A phenylalanine on a loop, flanked by largely charged and polar helices, marks this site on the chorismate mutase domain-containing protein from Methanosphaera. The binder is a 94-residue miniprotein. All structures are computed, and every binding outcome is a prediction from the modelled interface, not a measurement.

Target sequence: MDEKEAEILLEKSRNKIDEIDDNILRLIMERTSLSKDIIASKKALNKKLFDPTREKAIREKILKKLSDTEINKDKVLEIFDLLAQINKEEQKKYL

Starting binder: QSMLSQFKSEEEAREFKRSFLIFVKSVFSKEQKELFMSLVEEAVAENGPNPSEEEAKKMAEEVEKIYEEEFGIPLSEYFDIEDLMKFLAVKANQ

Predicted starting complex, target first:
């Protein structure tokens, strides 16, 4: 690959990543927006904010979906841990 | 009977501990976390390893009492006493 072809590929790849990042951000915000409904439901069901059974189920589901992939599974789990933290911080506002 | 026997494996206990610590990091202020962890460490040091269910309950009740005295918020707003008892047992074994 010559230098000009490499520059074009790099720019195209960066533009695609920008589009993907916009979608990721939108999905994070949508996921976080469910926090109000989740805490309202937990209150009606007399469930506590801490739900380790649910967290274990999510972890197992993610690992199963990643089982045949080459992605860094530990890093993906860290991302979902941060997403869960965002949701818990948001749910705390409605206690 | 040992509180640790409620876990099916050492891996399950480790994952429970991890989930509990992430939760505390997420919902407690720095001051709340510092007091809570200090109370946990004191209870573990006083009781010793491998608490029974009854011992873990007494430990949890003392942690709850002091935490509520300081912050005016009962720990039962955040988690079941059983989960606090499990966390105390895991900390006592570590």
């Amino acid at each position: 690959m010559d230098e000009k072809e490499a520059e074009i590929l790099l720019e195209k790849s960066r533009n695609k990543i920008d589009e993907i990042d916009d979608n990721i951000l939108r999905l994070i915000m949508e996921r976080t927006s469910l926090s109000k409904d989740i805490i309202a439901s937990k209150k009606a069901l007399n469930k506590k904010l801490f739900d380790p059974t649910r967290e274990k189920a999510i972890r197992e589901k993610i690992l199963k979906k990643l089982s045949d992939t080459e992605i860094n599974k530990d890093k993906v789990l860290e991302i979902f841990d941060l997403l869960a933290q965002i949701n818990k911080e948001e749910q705390k506002k409605y206690l | 009977q040992s509180m640790l026997s409620q876990f099916k494996s050492e891996e399950e206990a480790r994952e429970f501990k991890r989930s509990f610590l992430i939760f505390v990091k997420s919902v407690f202020s720095k001051e709340q976390k510092e007091l809570f962890m200090s109370l946990v460490e004191e209870a573990v040091a006083e009781n010793g390893p491998n608490p029974s269910e009854e011992e873990a309950k007494k430990m949890a009740e003392e942690v709850e009492k002091i935490y509520e005295e300081e912050f005016g918020i009962p720990l039962s707003e955040y988690f079941d006493i059983e989960d606090l008892m499990k966390f105390l047992a895991v900390k006592a074994n570590q």

Binder F16, F20, F23, F79 and D83 gather around that phenylalanine, target F50. Below, residues belong to the binder unless marked as the target's.

## Mutant 1

E12Y, R18K, F20H and S26L alter helix 1. Initially, E12 and R18 form salt bridges with target K56 and D81, F20 rests on target F50, and S26 grazes target Q85, K88 and E89. Predicted affinity comes out far behind that of the start, which remains the current lead. No reliable pose emerges, so losses of charge pairing or hydrophobic packing are only possible explanations.

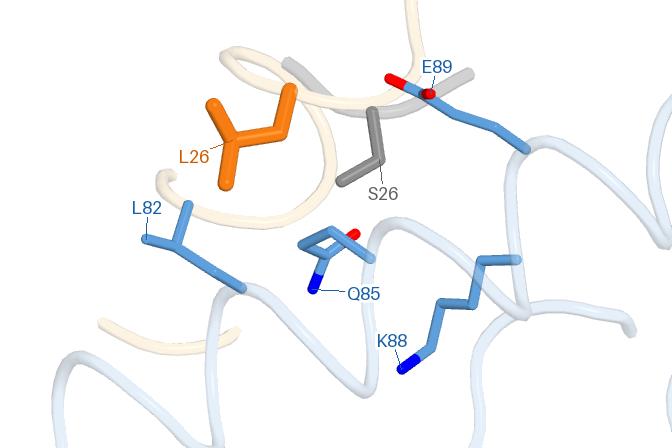
S26L with target L82, Q85, K88 and E89 (old side chain gray, new orange, target blue). These views use one predicted model apiece and draw its polar contacts as dashes; a bond that most other predictions lack is treated as absent in the text.

## Mutant 2

E15W, S19A and K25R change a salt bridge to target R59, a serine contacting target F50 and E55, and a lysine brushing target Q85. The predicted effect on affinity is beneficial, and this becomes the current lead. W15 lies across target P52, E55, K56 and R59, A19 loses the hydrogen bond to target E55, and E11 now pairs with target R59. The broad indole may cover the aliphatic parts of these side chains, although no mutation is isolated.

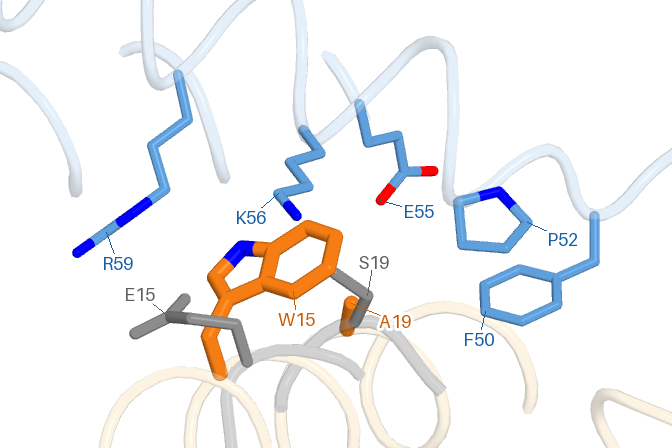
E15W and S19A with target F50, P52, E55, K56 and R59.

## Mutant 3

E62A, Y78L and F79M affect a noncontacting helix 3 position and two loop residues: Y78 hydrogen-bonds backbone to backbone with target L49 and F50, and F79 leans on target F50. The mutant should bind about as well as the current lead, which is retained. Both loop interactions persist, plausibly because one uses the main chain and methionine is hydrophobic enough for the other.

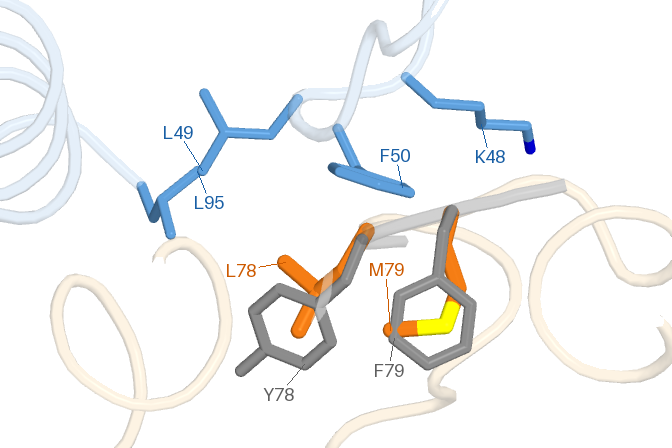
Y78L and F79M with target K48, L49, F50 and L95.

## Mutant 4

R18Y, F23H, F28D and Y78L come together. R18 pairs with target D81, F23 contacts target L49, F50 and K88, F28 skims target K92, and Y78 holds the target loop. The computed effect on binding is strongly detrimental, and no dependable pose results. Since Y78L was tolerated before, suspicion falls on the other mutations.

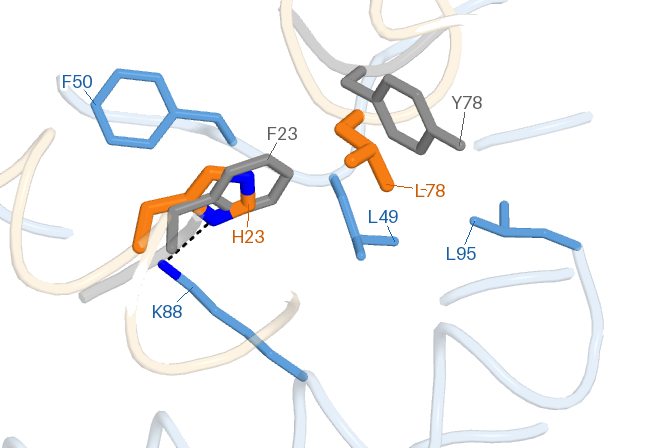
F23H and Y78L with target L49, F50, K88 and L95.

## Mutant 5

E11Q, R18I and I22E replace the salt-bridge partners of target R59 and D81 and an isoleucine against target D81 and Q85. Predicted affinity comes out about even with the current lead, which stays. All three positions lose steady contact, while Q6 reaches target T53 and K56, perhaps compensating.

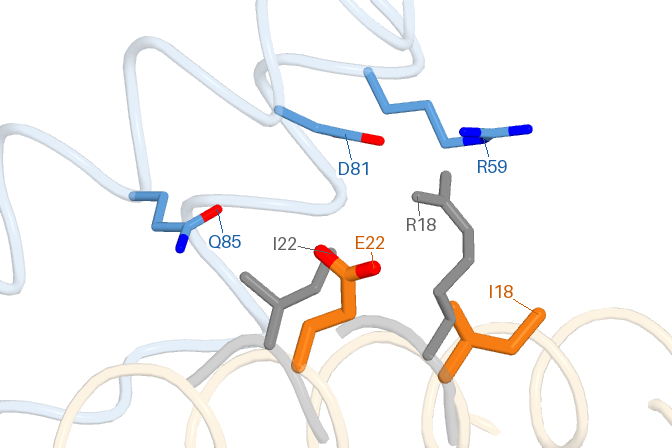
I22E and R18I with target R59, D81 and Q85.

## Mutant 6

W15E and R18K exchange the indole on target P52, E55, K56 and R59 and the arginine paired with target D81. The expected effect on affinity is detrimental. E15 scarcely reaches target R59, and K18 loses the salt bridge while remaining near that positive residue. E11 also loses its bridge, and any of these changes could contribute.

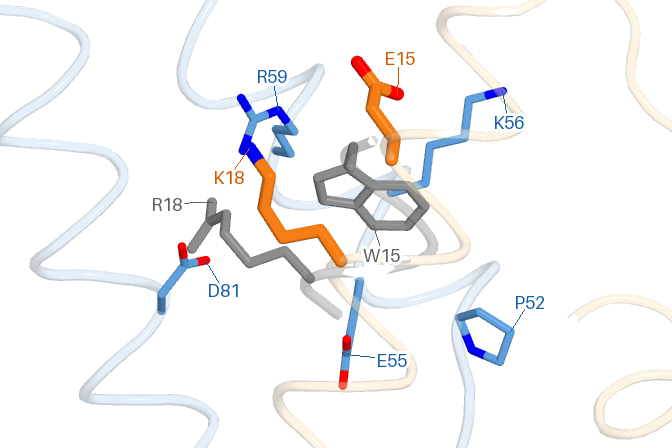
W15E and R18K with target P52, E55, K56, R59 and D81.

## Mutant 7

S26G and D80Y alter marginal contacts: S26 with target Q85, K88, E89 and K92, and loop residue D80 with target K48. The mutant is predicted to bind more tightly than the current lead and replaces it. Y80 settles against target K48, I22 gains target A84, and Y78 takes over from V27 against target L49. A ring may suit the lysine's hydrocarbon stem, while glycine may let helix 1 sit closer.

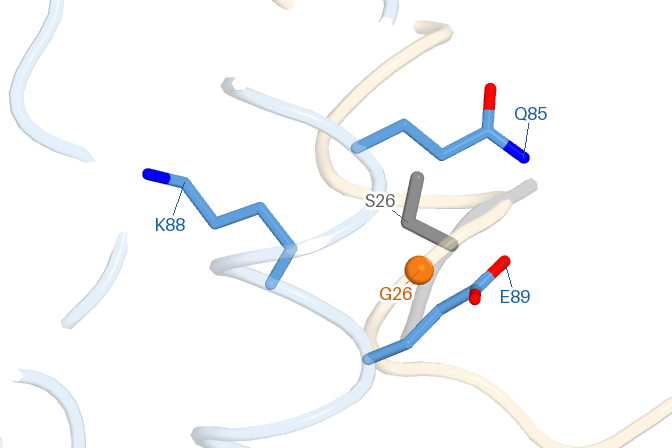
S26G with target Q85, K88 and E89.

## Mutant 8

F23S, Y78F and Y80W change three aromatics: F23 on target L49, F50 and K88, Y78 along target L49 and F50, and Y80 on target K48. The modelled effect on binding is severely detrimental. Without a trustworthy pose, contacts cannot explain the loss.

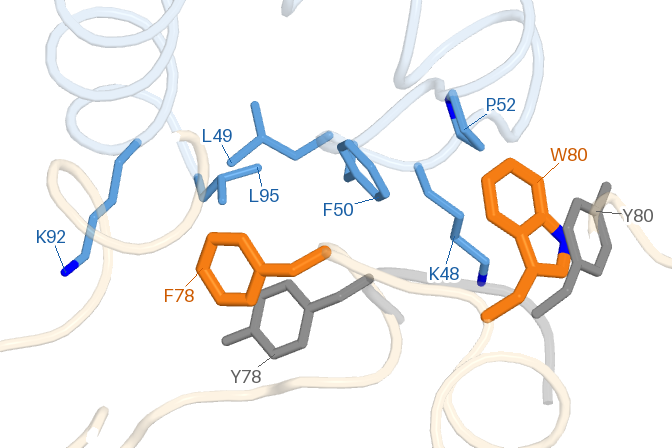
Y78F and Y80W with target K48, L49, F50 and L95.

## Mutant 9

F16R, F28T, F79P and D83L replace F28, lightly touching target K92, and three residues surrounding target F50. Set against the current lead, predicted affinity comes out far behind, with no credible pose. Charge beside the target's ring, or proline distorting the binder loop, may be responsible.

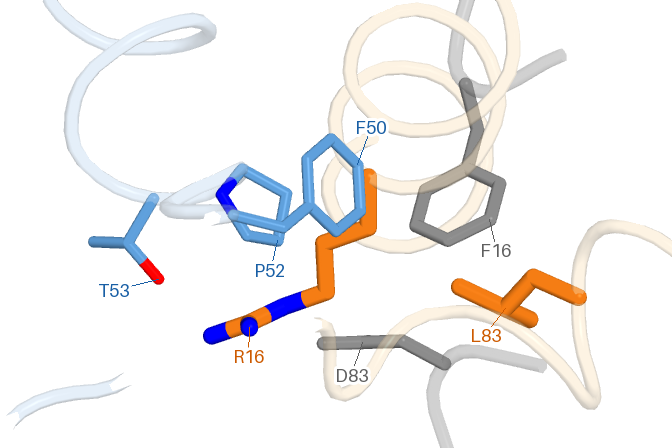
D83L and F16R, laid onto the earlier design's pose, with target F50, P52 and T53.

## Mutant 10

E12R, R18M, I22H and F23E alter the salt bridges to target K56 and D81, the packing on target D81, A84 and Q85, and the ring beside target F50. The predicted effect on affinity is strongly detrimental. The binder cannot be placed reliably; repulsion from target K56 and polar groups at packing positions are plausible causes.

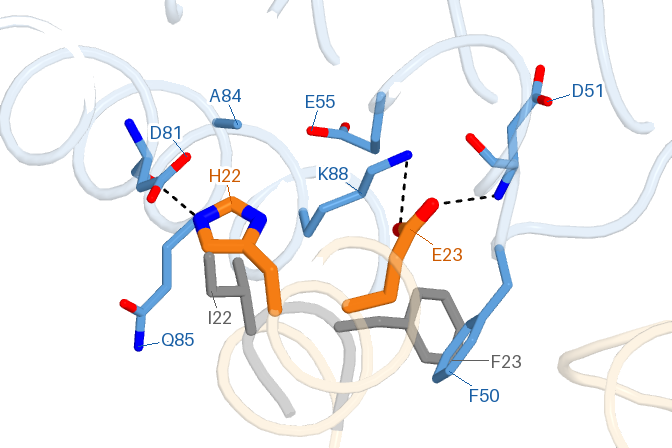
F23E and I22H with target F50, D81, A84, Q85 and K88.

## Mutant 11

W15E and R25K restore starting residues where W15 covers target P52, E55, K56 and R59 and R25 grazes target Q85. The mutant is expected to bind less tightly than the current lead. K25 rests on target Q85, but E15 loses the packing and approaches the like-charged target E60. Together with mutant 6, this suggests that the indole matters.

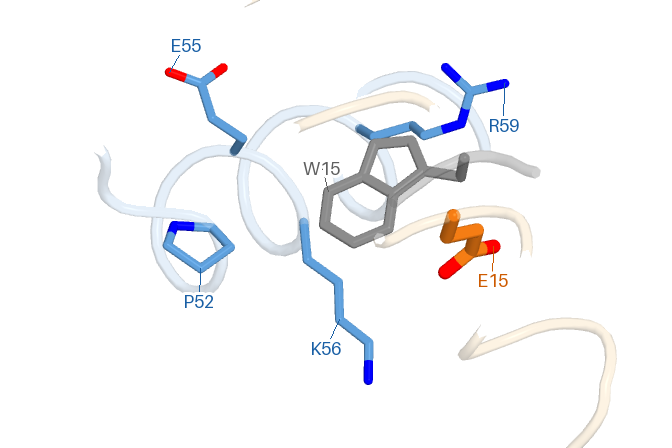
W15E with target P52, E55, K56 and R59.

## Mutant 12

F16N, A19M, F20Y and V27P change two rings on target F50, an alanine just reaching it, and a valine near target K88, K92 and L95. The computed effect on binding is heavily detrimental, and the pose is uncertain. Polarity or crowding around target F50 could be responsible, as could proline disrupting helix 1.

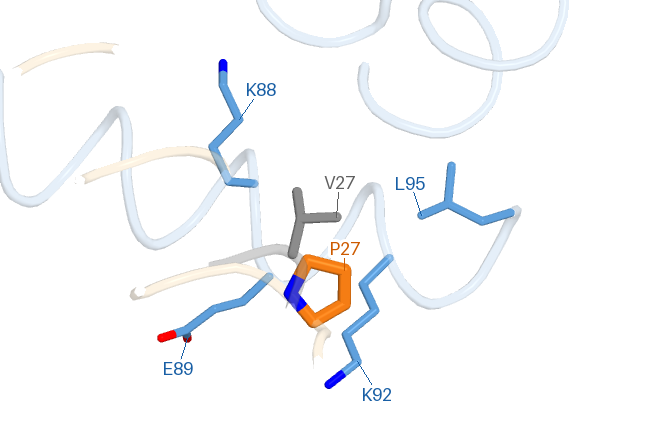
V27P, laid onto the earlier design's pose, with target K88, E89, K92 and L95.

## Mutant 13

F20I, G26N and Y80E replace rings on target F50 and K48 and the glycine near target K88, E89 and K92. The mutant is predicted to bind far less tightly than the current lead. I20 and E80 keep their partners and N26 meets target Q85, but R18 loses target D81, and I22 loses target D81 and A84. Added bulk at position 26 may displace helix 1, although the other mutations could contribute.

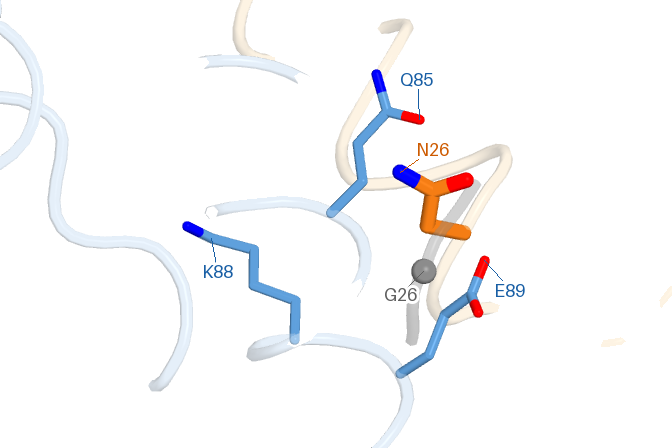
G26N with target Q85, K88 and E89.

## Mutant 14

W15E, F23E, G26A and S29D alter the aromatics on target R59 and F50 and two residues skimming target K92. The predicted effect on binding is strongly detrimental. No convincing pose forms, possibly because carboxylates cannot replace the rings' packing.

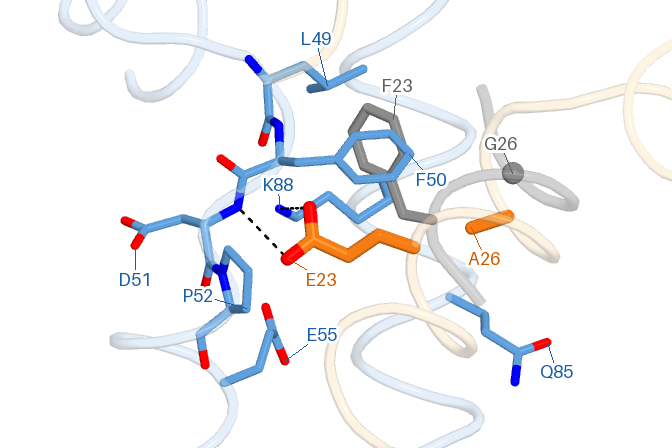
F23E and G26A with target L49, F50, Q85 and K88.

## Mutant 15

I22V, F23S, E34A and Y80W come together. I22 contacts target D81, A84 and Q85, F23 contacts target L49, F50 and K88, and Y80 contacts target K48; E34, in helix 2, has no steady partner. Predicted affinity comes out ahead, making this the current lead.

V22 adds target K88, S23 hydrogen-bonds to that lysine while still touching target F50, and W80 keeps target K48. A19 now presses on target F50, and R25 hydrogen-bonds to target Q85. Smaller side chains may seat the helix more closely. F23S and Y80W also appear in mutant 8, so the accompanying mutations evidently matter.

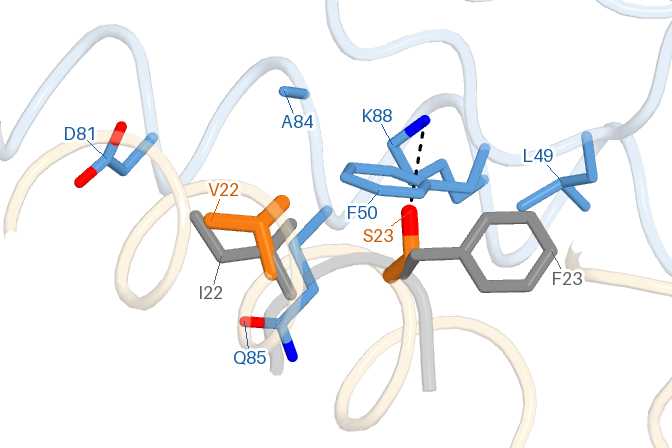
I22V and F23S with target L49, F50, D81, A84, Q85 and K88.

## Mutant 16

W15E, S23F, R25K and Y78F change the indole on target R59, the hydrogen-bond partners of target K88 and Q85, and the tyrosine contacting target F50 and L95. The expected effect on affinity is strongly detrimental. E15 pairs with target R59 and the other new residues remain in contact, but the hydrogen bonds to target K88 and Q85 disappear. Their loss, with that of the indole, may outweigh the new salt bridge.

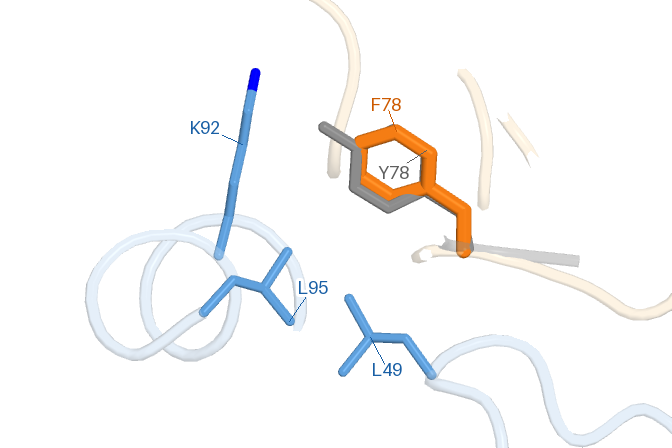
Y78F with target L49, K92 and L95.

## Mutant 17

E77I and Y78F alter the loop where E77 grazes target K48 and L95, and Y78 bonds to the target F50 backbone and rests on target L95. The mutant is predicted to bind less tightly than the current lead. I77 stays peripheral, while F78 keeps both interactions and adds a backbone bond to target L49. These contacts do not explain the decline.

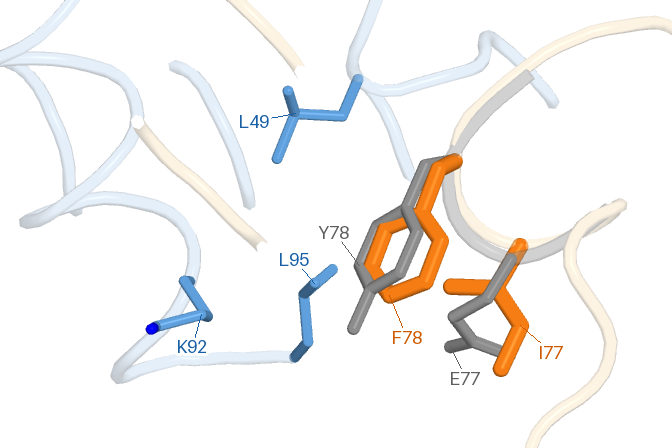
Y78F and E77I with target L49, K92 and L95.

## Final design

Mutant 15 is the best overall, with predicted binding far better than the start. It carries E15W, S19A, I22V, F23S, K25R, S26G, E34A and D80W.

Final sequence: QSMLSQFKSEEEARWFKRAFLVSVRGVFSKEQKALFMSLVEEAVAENGPNPSEEEAKKMAEEVEKIYEEEFGIPLSEYFWIEDLMKFLAVKANQ

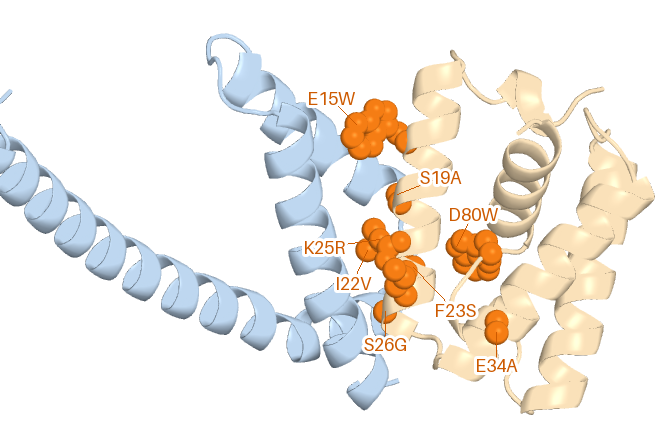
The final complex, with the target pale blue, the binder pale orange and side chains differing from the start as orange spheres.

The predictions favor a largely hydrophobic enclosure for target F50, built from F16, A19, F20 and F79, with methionine tolerated at 79. Beside it, they favor tryptophan at 15 against target R59, an aromatic at 80 against target K48, and backbone hydrogen bonds from 76 and 78 to the target loop. Along the target helix, the preferred combination is compact V22 and G26, with S23 and R25 hydrogen-bonding to target K88 and Q85. E12 and R18 supply salt bridges, although the latter appears replaceable.

Because mutations always come in groups, these preferences are inferences. The predictions disfavor combinations that put glutamate at 15 or 23, polar residues at 16 or 20, proline at 27 or 79, or phenylalanine at 78.